# Side-chain swaps in a nanobody against a DUF6980 domain-containing protein

The target is a DUF6980 domain-containing protein, or possibly one domain of it: MKEHNCKEMRLFLLNPERPIKYEPVFREYYIEIKGSFNVITMAYCPWCGTKLPKELRGEFFDILDEQGIETDIGEYTKDERIPAEFRTDEWWKKRGL

The starting nanobody, numbered sequentially along its chain: ELQLVESGGGLVQAGGSLTVSCAASGRTKGIYIMGWSRQAPGKERELVAGIYDFGGTRYADSVKGRFTISRDNAKNTLYLQMNSLKPEDTAMYYCAAVVYREGGSPSDDNEIYWGQGTQVTVSG

Structure prediction before any mutation:
Amino acid sequence: MKEHNCKEMRLFLLNPERPIKYEPVFREYYIEIKGSFNVITMAYCPWCGTKLPKELRGEFFDILDEQGIETDIGEYTKDERIPAEFRTDEWWKKRGL
Amino acid sequence: ELQLVESGGGLVQAGGSLTVSCAASGRTKGIYIMGWSRQAPGKERELVAGIYDFGGTRYADSVKGRFTISRDNAKNTLYLQMNSLKPEDTAMYYCAAVVYREGGSPSDDNEIYWGQGTQVTVSG
Repeated sequence: MKEHNCKEMRLFLLNPERPIKYEPVFREYYIEIKGSFNVITMAYCPWCGTKLPKELRGEFFDILDEQGIETDIGEYTKDERIPAEFRTDEWWKKRGL
Repeated sequence: ELQLVESGGGLVQAGGSLTVSCAASGRTKGIYIMGWSRQAPGKERELVAGIYDFGGTRYADSVKGRFTISRDNAKNTLYLQMNSLKPEDTAMYYCAAVVYREGGSPSDDNEIYWGQGTQVTVSG
């Protein structure tokens, strides 16, 4: 099971002012870049060195496409037009991804 | 191809409010981040606010508490509500979108789509 939750990562992520972030819907560990819309996807935990699990954005959109669900510019975590499992980490946990 | 069209700019008195809009059309699937940047005469373009596809938001320090970014999913439209406007907010405001690419990391700056801009002028 495929989230990374070492002690240091867990504690660092508790402070929303820090630039290292985790988004559970896509299982994405990323660094915000000051002054840019882009982010840097992290490959390894900077504290314990463990390779981080693969982000799942491609799979997310592929599964919604297969179900015929259009994905607009949207806040997927609060978009009631998509099935509830896709608004949390449920969609990838139940699929064993 | 993804197209972004801003509207709602204009002249407003200091202390006033204005909402600018950005309509997205064409290939909108997979937009990962949308946001607003601005450029004042003689200055570099700067990030104002961004919103992620999962709902997280970012703001420049200079606008925190005064500006609110939001979107209407059904209309494919991004908004920036600007309150307590100052002459220093005078700029061309640009909508931007970053599109996720299948099988890869989020795109770098050369894959950001930009609108043509809408002028906001704040008179003292």

Nothing here has been measured; the structures and outcomes are all computed predictions.

## Step 1: positions 31 and 105

Swapping I to V at position 31 and S to P at position 105 improves predicted target engagement over the starting nanobody. In CDR1, the smaller V31 still rests against target I73. In CDR3, S105 has no lasting partner, whereas P105 meets target T41 and may stiffen the loop. Binder Y32 loses its hydrogen bond to target E28. Neither swap can be credited alone, and both enter the parent sequence, the best design so far.

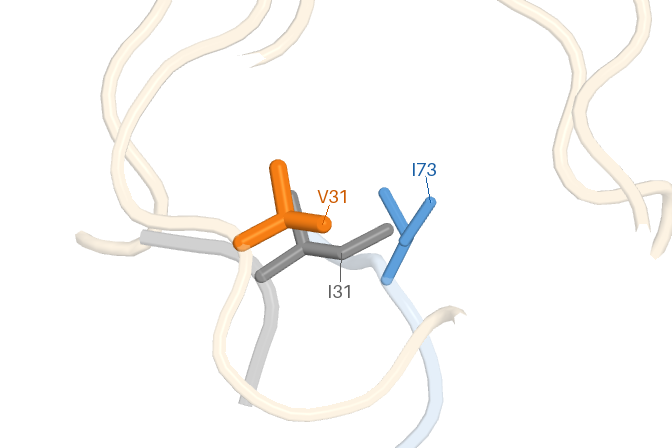
I to V at position 31 beside target I73, with the old side chain gray, the new one orange and the target blue. Dashes in these pictures mark polar contacts in a single prediction; the text counts only contacts that most of the models share.

## Step 2: positions 35 and 107

With G to Y at position 35 and S to V at position 107, the predicted interface is far worse than the parent's. Y35 presses against target F37, which glycine only grazes, while position 107 stays loosely near target N38 and V39. Binder Y52 loses target Y30 and E32, and binder F54 loses target F26, so the added ring may be displacing CDR2. Both swaps are dropped.

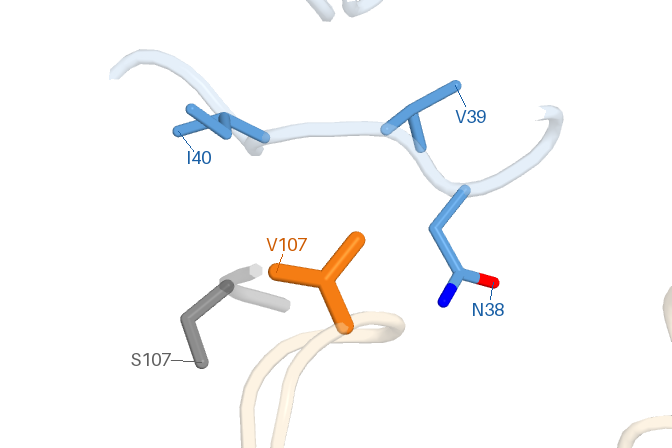
S to V at position 107, with target N38, V39 and I40.

## Step 3: position 34

Relative to the parent sequence, M to L at position 34 seems to leave predicted complex formation unaffected. Either hydrophobic side chain sits against target I73, so leucine apparently does the same job in CDR1. M34 stays.

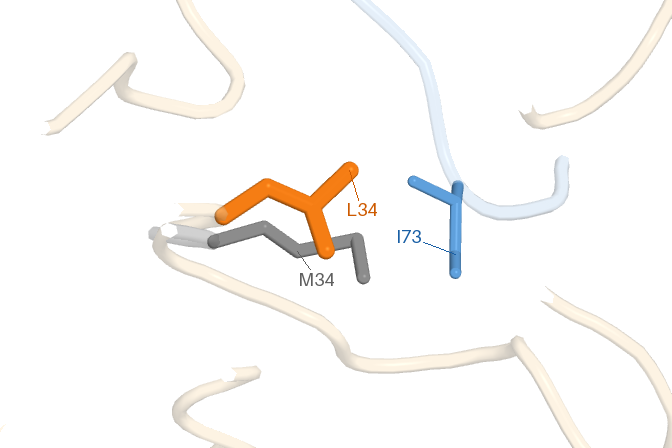
M to L at position 34, next to target I73.

## Step 4: position 106

Swapping P to G at position 106 gives predicted engagement comparable to the parent's. Proline skims target V39, I40 and T41, while glycine makes a backbone hydrogen bond with V39. Binder D108 loses its bond to target N38, so gains and losses in CDR3 may cancel. P106 stays.

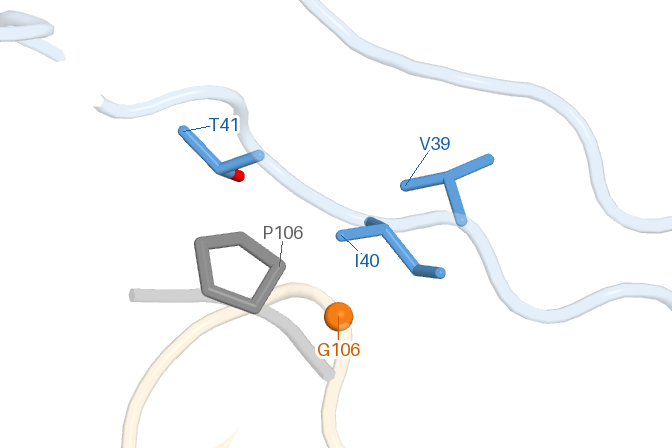
P to G at position 106, with target V39, I40 and T41.

## Step 5: position 58

For R to Y at position 58, the modelled interface is far worse than that of the parent sequence. R58 in CDR2 lies against target E32 and hydrogen-bonds to the backbone of target I33 and S36. Tyrosine finds no stable contact. Arginine's reach, positive charge and multiple hydrogen-bond donors probably suit this patch in a way a ring cannot. R58 stays.

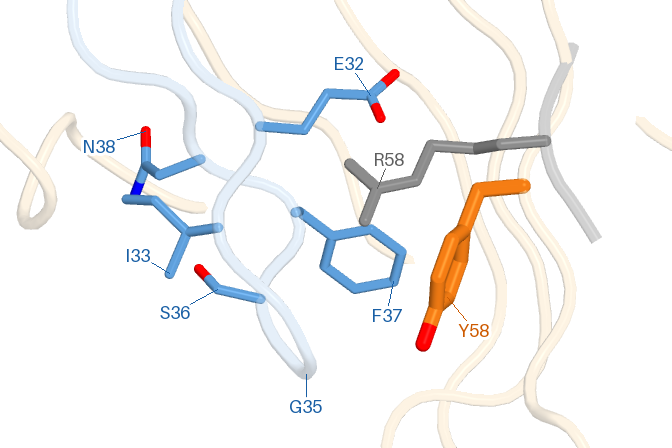
R to Y at position 58, with target residues including E32, I33 and S36.

## Step 6: positions 54 and 106

Relative to the parent sequence, F to K at position 54 with P to Y at position 106 is predicted to strongly disfavor complex formation. F54 in CDR2 nestles against target E23, F26 and Y30. Lysine forms a salt bridge with E23 and touches target Y76, but gives up F26 and Y30. Y106 loses proline's light contacts. Lost aromatic packing is a plausible cause, though either swap could contribute. Neither is kept.

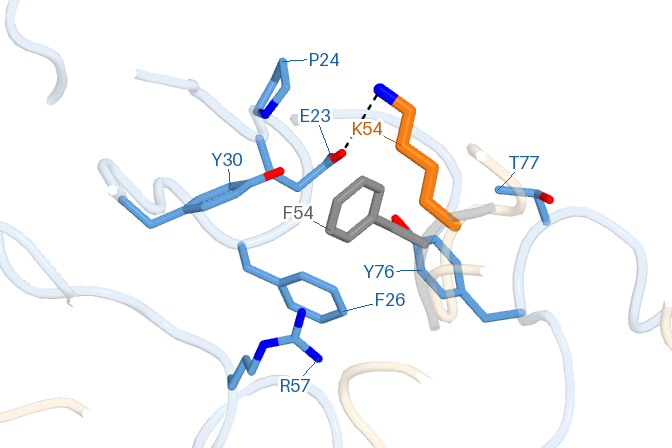
F to K at position 54, with target residues including E23, F26, Y30 and Y76.

## Step 7: positions 98 and 107

Swapping V to Y at position 98 and S to T at position 107 leaves predicted engagement about level with the parent's. In CDR3, Y98 keeps valine's contact with target F37 and adds N38, while T107 remains as peripheral as serine. Binder Y32 trades packing against target V39 and R57 for hydrogen bonds to F37 and N38, perhaps an even exchange. The parent sequence stands.

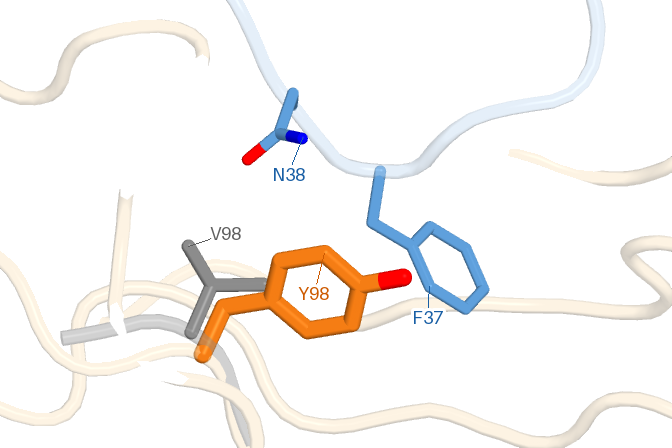
V to Y at position 98, with target F37 and N38.

## Step 8: positions 28 and 58

With T to V at position 28 and R to M at position 58, the predicted interface is worse than the parent's. V28 in CDR1 sits more loosely against target I73 than threonine does. M58 only brushes target S36 and F37: it is long and flexible, but cannot donate arginine's hydrogen bonds. That fits step 5, although V28 may share the blame. Both are dropped.

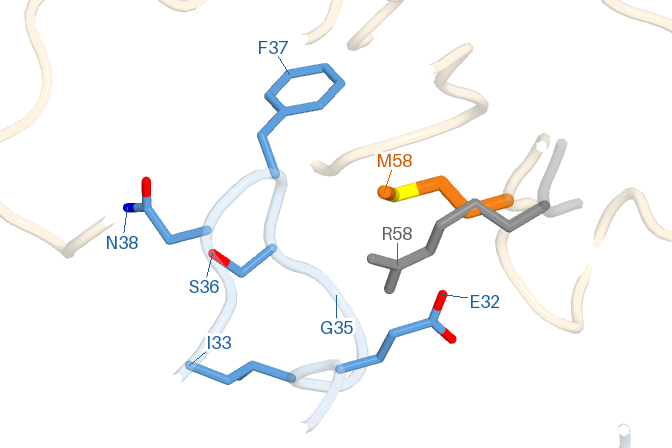
R to M at position 58, with target residues including E32, S36 and F37.

## Step 9: position 107

Relative to the parent sequence, S to N at position 107 appears to leave modelled complex formation unchanged. Serine grazes target N38 and V39, and asparagine adds only a faint touch of I40. This side chain probably contributes little, and S107 stays.

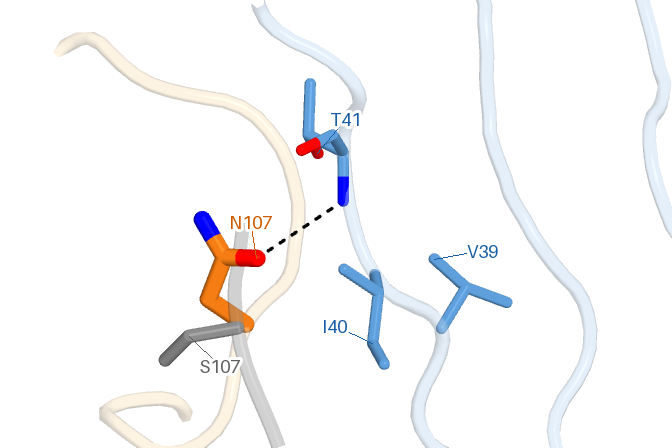
S to N at position 107, with target V39, I40 and T41.

## Step 10: positions 58 and 112

Swapping R to F at position 58 and I to Y at position 112 reduces predicted engagement relative to the parent. F58 leans on target F37 but loses arginine's hydrogen bonds. In CDR3, I112 hardly reaches target N38, whereas Y112 contacts F37 and hydrogen-bonds to S36 and the N38 backbone. These additions seemingly cannot make up for losing R58. Neither swap is kept.

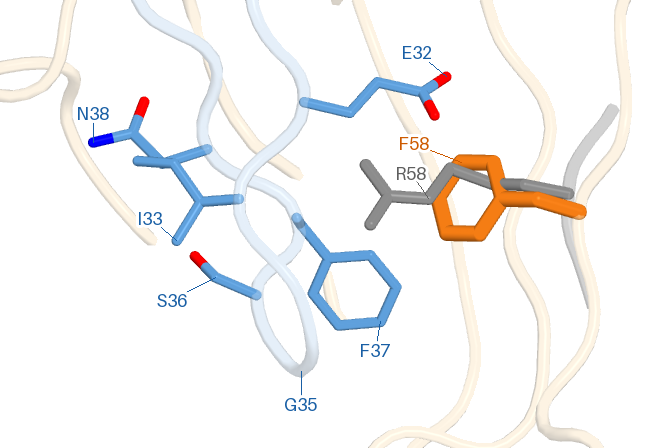
R to F at position 58, with target residues including E32, S36 and F37.

## Step 11: positions 52 and 107

For Y to K at position 52 with S to R at position 107, the computed interface is about equal to the parent's. In CDR2, K52 keeps tyrosine's contact with target Y30 and replaces a hydrogen bond to target E32 with a salt bridge to E28. It also approaches target R57, where repulsion may offset the gain. R107 adds a backbone hydrogen bond to target N38. The parent sequence stands.

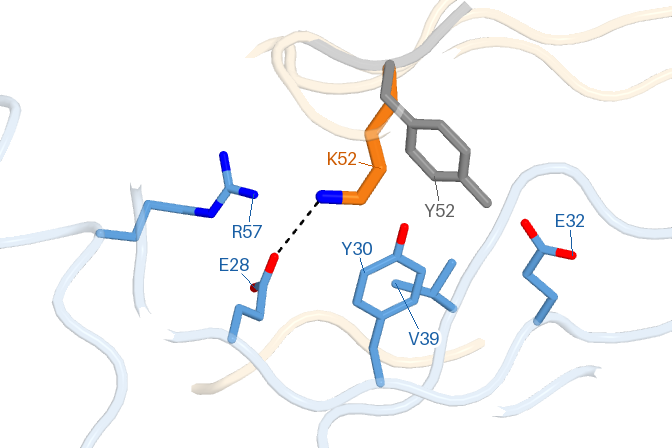
Y to K at position 52, with target E28, Y30, E32, V39 and R57.

## Step 12: positions 50 and 53

Relative to the parent sequence, G to W at position 50 with D to F at position 53 is expected to disfavor complex formation. W50 packs against target F37, which glycine scarcely reaches. F53 meets target F60, F61 and Y76, but sacrifices aspartate's salt bridge to target R57 and the backbone bond with Y76. Binder R58 also loses its contacts. Extra bulk in CDR2 seems a poor trade for these polar links, though the swaps are not separated. Both are dropped.

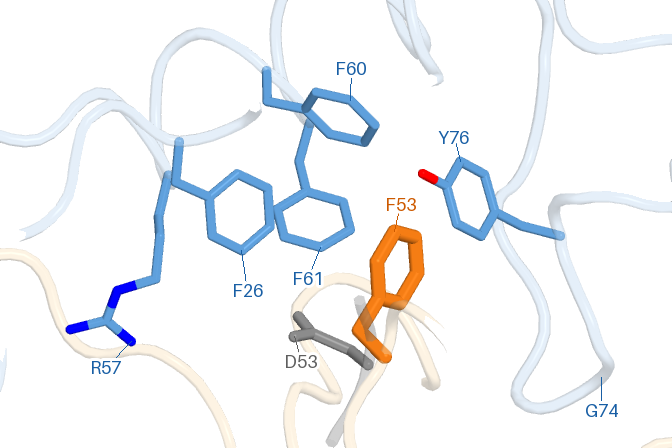
D to F at position 53, with target residues including R57, F60, F61 and Y76.

## Step 13: position 110

Swapping N to D at position 110 improves predicted engagement over the parent. Asparagine merely grazes target N38, whereas D110 makes a backbone hydrogen bond to it. Binder S107 also bonds to N38, while binder D108 gives up that partner and settles against target I40. Since the side chains are similar in size, the new charge may be reseating CDR3. D110 joins the parent sequence.

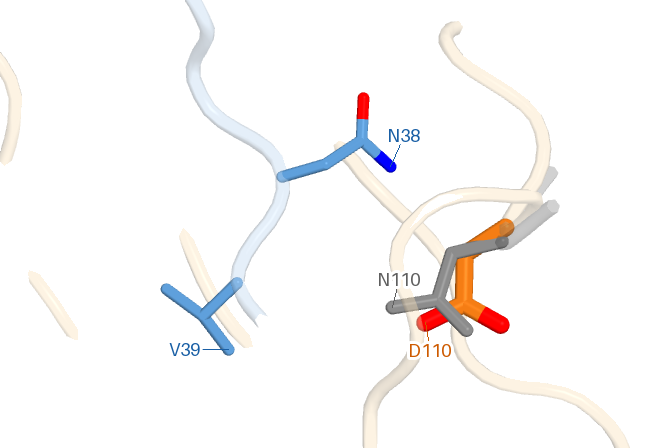
N to D at position 110, with target N38 and V39.

## Step 14: position 55

With G to E at position 55, the predicted interface is worse than that of the updated parent. Glycine lightly touches target E75 and T77, and glutamate only T77. Nearby, binder Y52 loses its bond to target E32 and binder F54 shifts off target Y30. CDR2 may need glycine's backbone freedom, or the acid may be unwelcome near target E75. G55 stays.

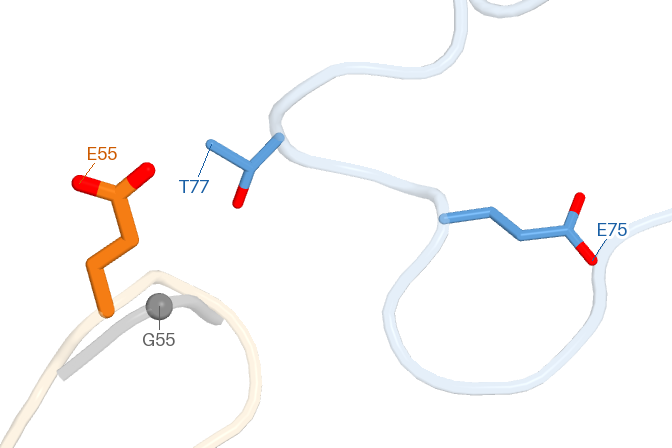
G to E at position 55, with target E75 and T77.

## Step 15: position 50

Relative to the parent sequence, G to E at position 50 seems to disfavor predicted complex formation. Glutamate contacts target F37 more fully than glycine does, but brings a negative charge close to target E32. Repulsion is plausible, and crowding would also fit the tryptophan in step 12. G50 stays.

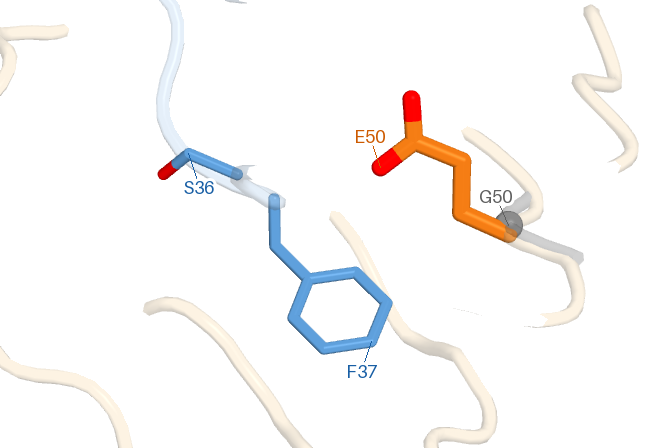
G to E at position 50, with target S36 and F37.

## Step 16: position 106

Swapping P to T at position 106 lowers predicted engagement relative to the parent. In the current parent sequence, P106 makes backbone hydrogen bonds with target T41 and rests on target R57. Threonine holds neither, and binder P105 and D108 lose contacts too. Glycine's tolerance in step 4 comes from a parent in which P106 is hardly engaged, so proline may matter more in the reseated loop. P106 stays.

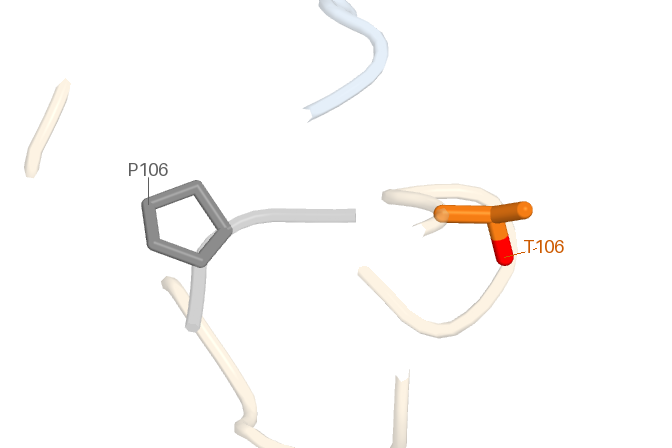
P to T at position 106, with the old binder laid onto the new pose.

## Step 17: position 30

For G to N at position 30, the modelled interface is better than the parent's. Neither residue has a steady target contact at this CDR1 position, so direct contacts do not explain the gain. Elsewhere, binder T28 gains a backbone hydrogen bond with target I73, and framework K64 a salt bridge with target E17, suggesting an indirect effect on loop shape or pose. N30 is carried forward.

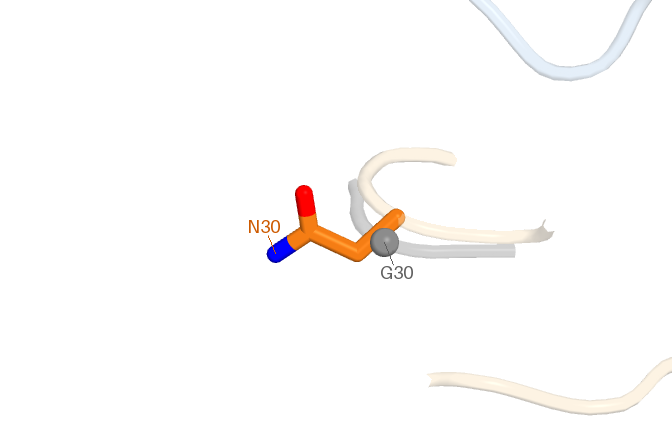
G to N at position 30, with no target residue close enough to draw.

## Step 18: position 110

Relative to the parent sequence, D to H at position 110 is predicted to disfavor complex formation. Histidine touches target N38 and still hydrogen-bonds to it, but binder S107 loses its own bond there, and binder P106 loses a bond to target T41 and its contact with R57. Aspartate's advantage over both asparagine and histidine may lie in arranging the surrounding loop. D110 stays.

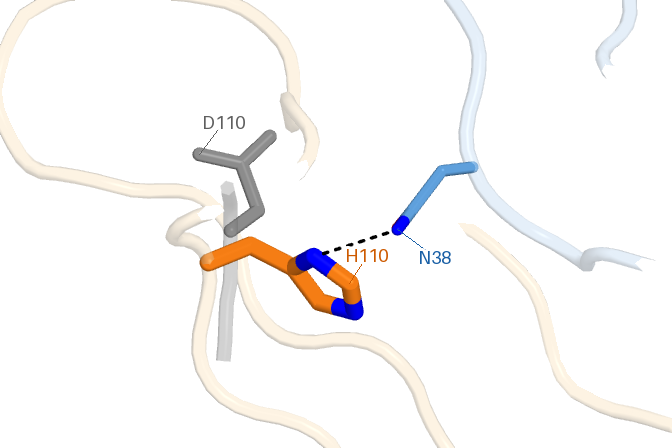
D to H at position 110, next to target N38.

## The final design and what this target wants

The best design carries G to N at position 30, I to V at position 31, S to P at position 105 and N to D at position 110. It is predicted to be far better than the start, with moderate confidence in the modelled interface.

Final sequence: ELQLVESGGGLVQAGGSLTVSCAASGRTKNVYIMGWSRQAPGKERELVAGIYDFGGTRYADSVKGRFTISRDNAKNTLYLQMNSLKPEDTAMYYCAAVVYREGGPPSDDDEIYWGQGTQVTVSG

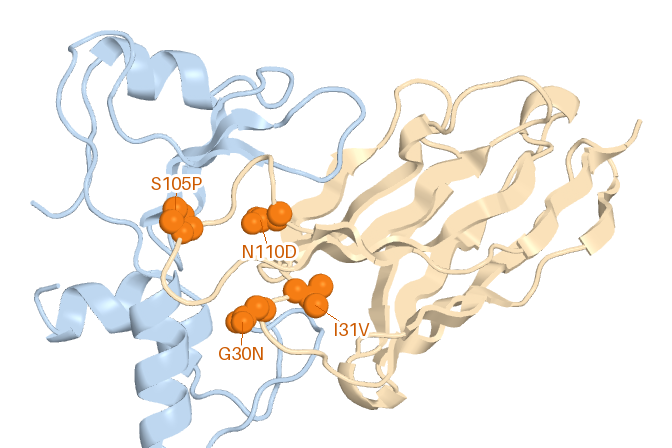
The final complex, with the target pale blue, the binder pale orange and side chains that differ from the start as orange spheres.

In CDR2, the predictions most clearly favor arginine at position 58, against target E32 and the backbone of I33 and S36. They also favor an aromatic F54 against target F26 and Y30, and an acidic D53 facing target R57, although that evidence comes from paired swaps.

Hydrophobic side chains cover two target residues: binder V31 and M34 meet I73, while binder I33, L47, A96 and V98 surround F37. In CDR3, the predictions favor D110 and, alongside it, P106, in a loop that hydrogen-bonds to target N38, V39 and T41, largely through its backbone. N30 appears to help indirectly, and the swaps tried at binder positions 34, 52 and 98 are tolerated, as are polar ones at 107.

The predictions argue against replacing R58 with an aromatic or nonpolar residue, or placing glutamate at binder positions 50 or 55. Designs with large rings in place of binder G35 or G50 also fare poorly, so avoid adding contact with target F37 at the expense of CDR2's hydrogen bonds.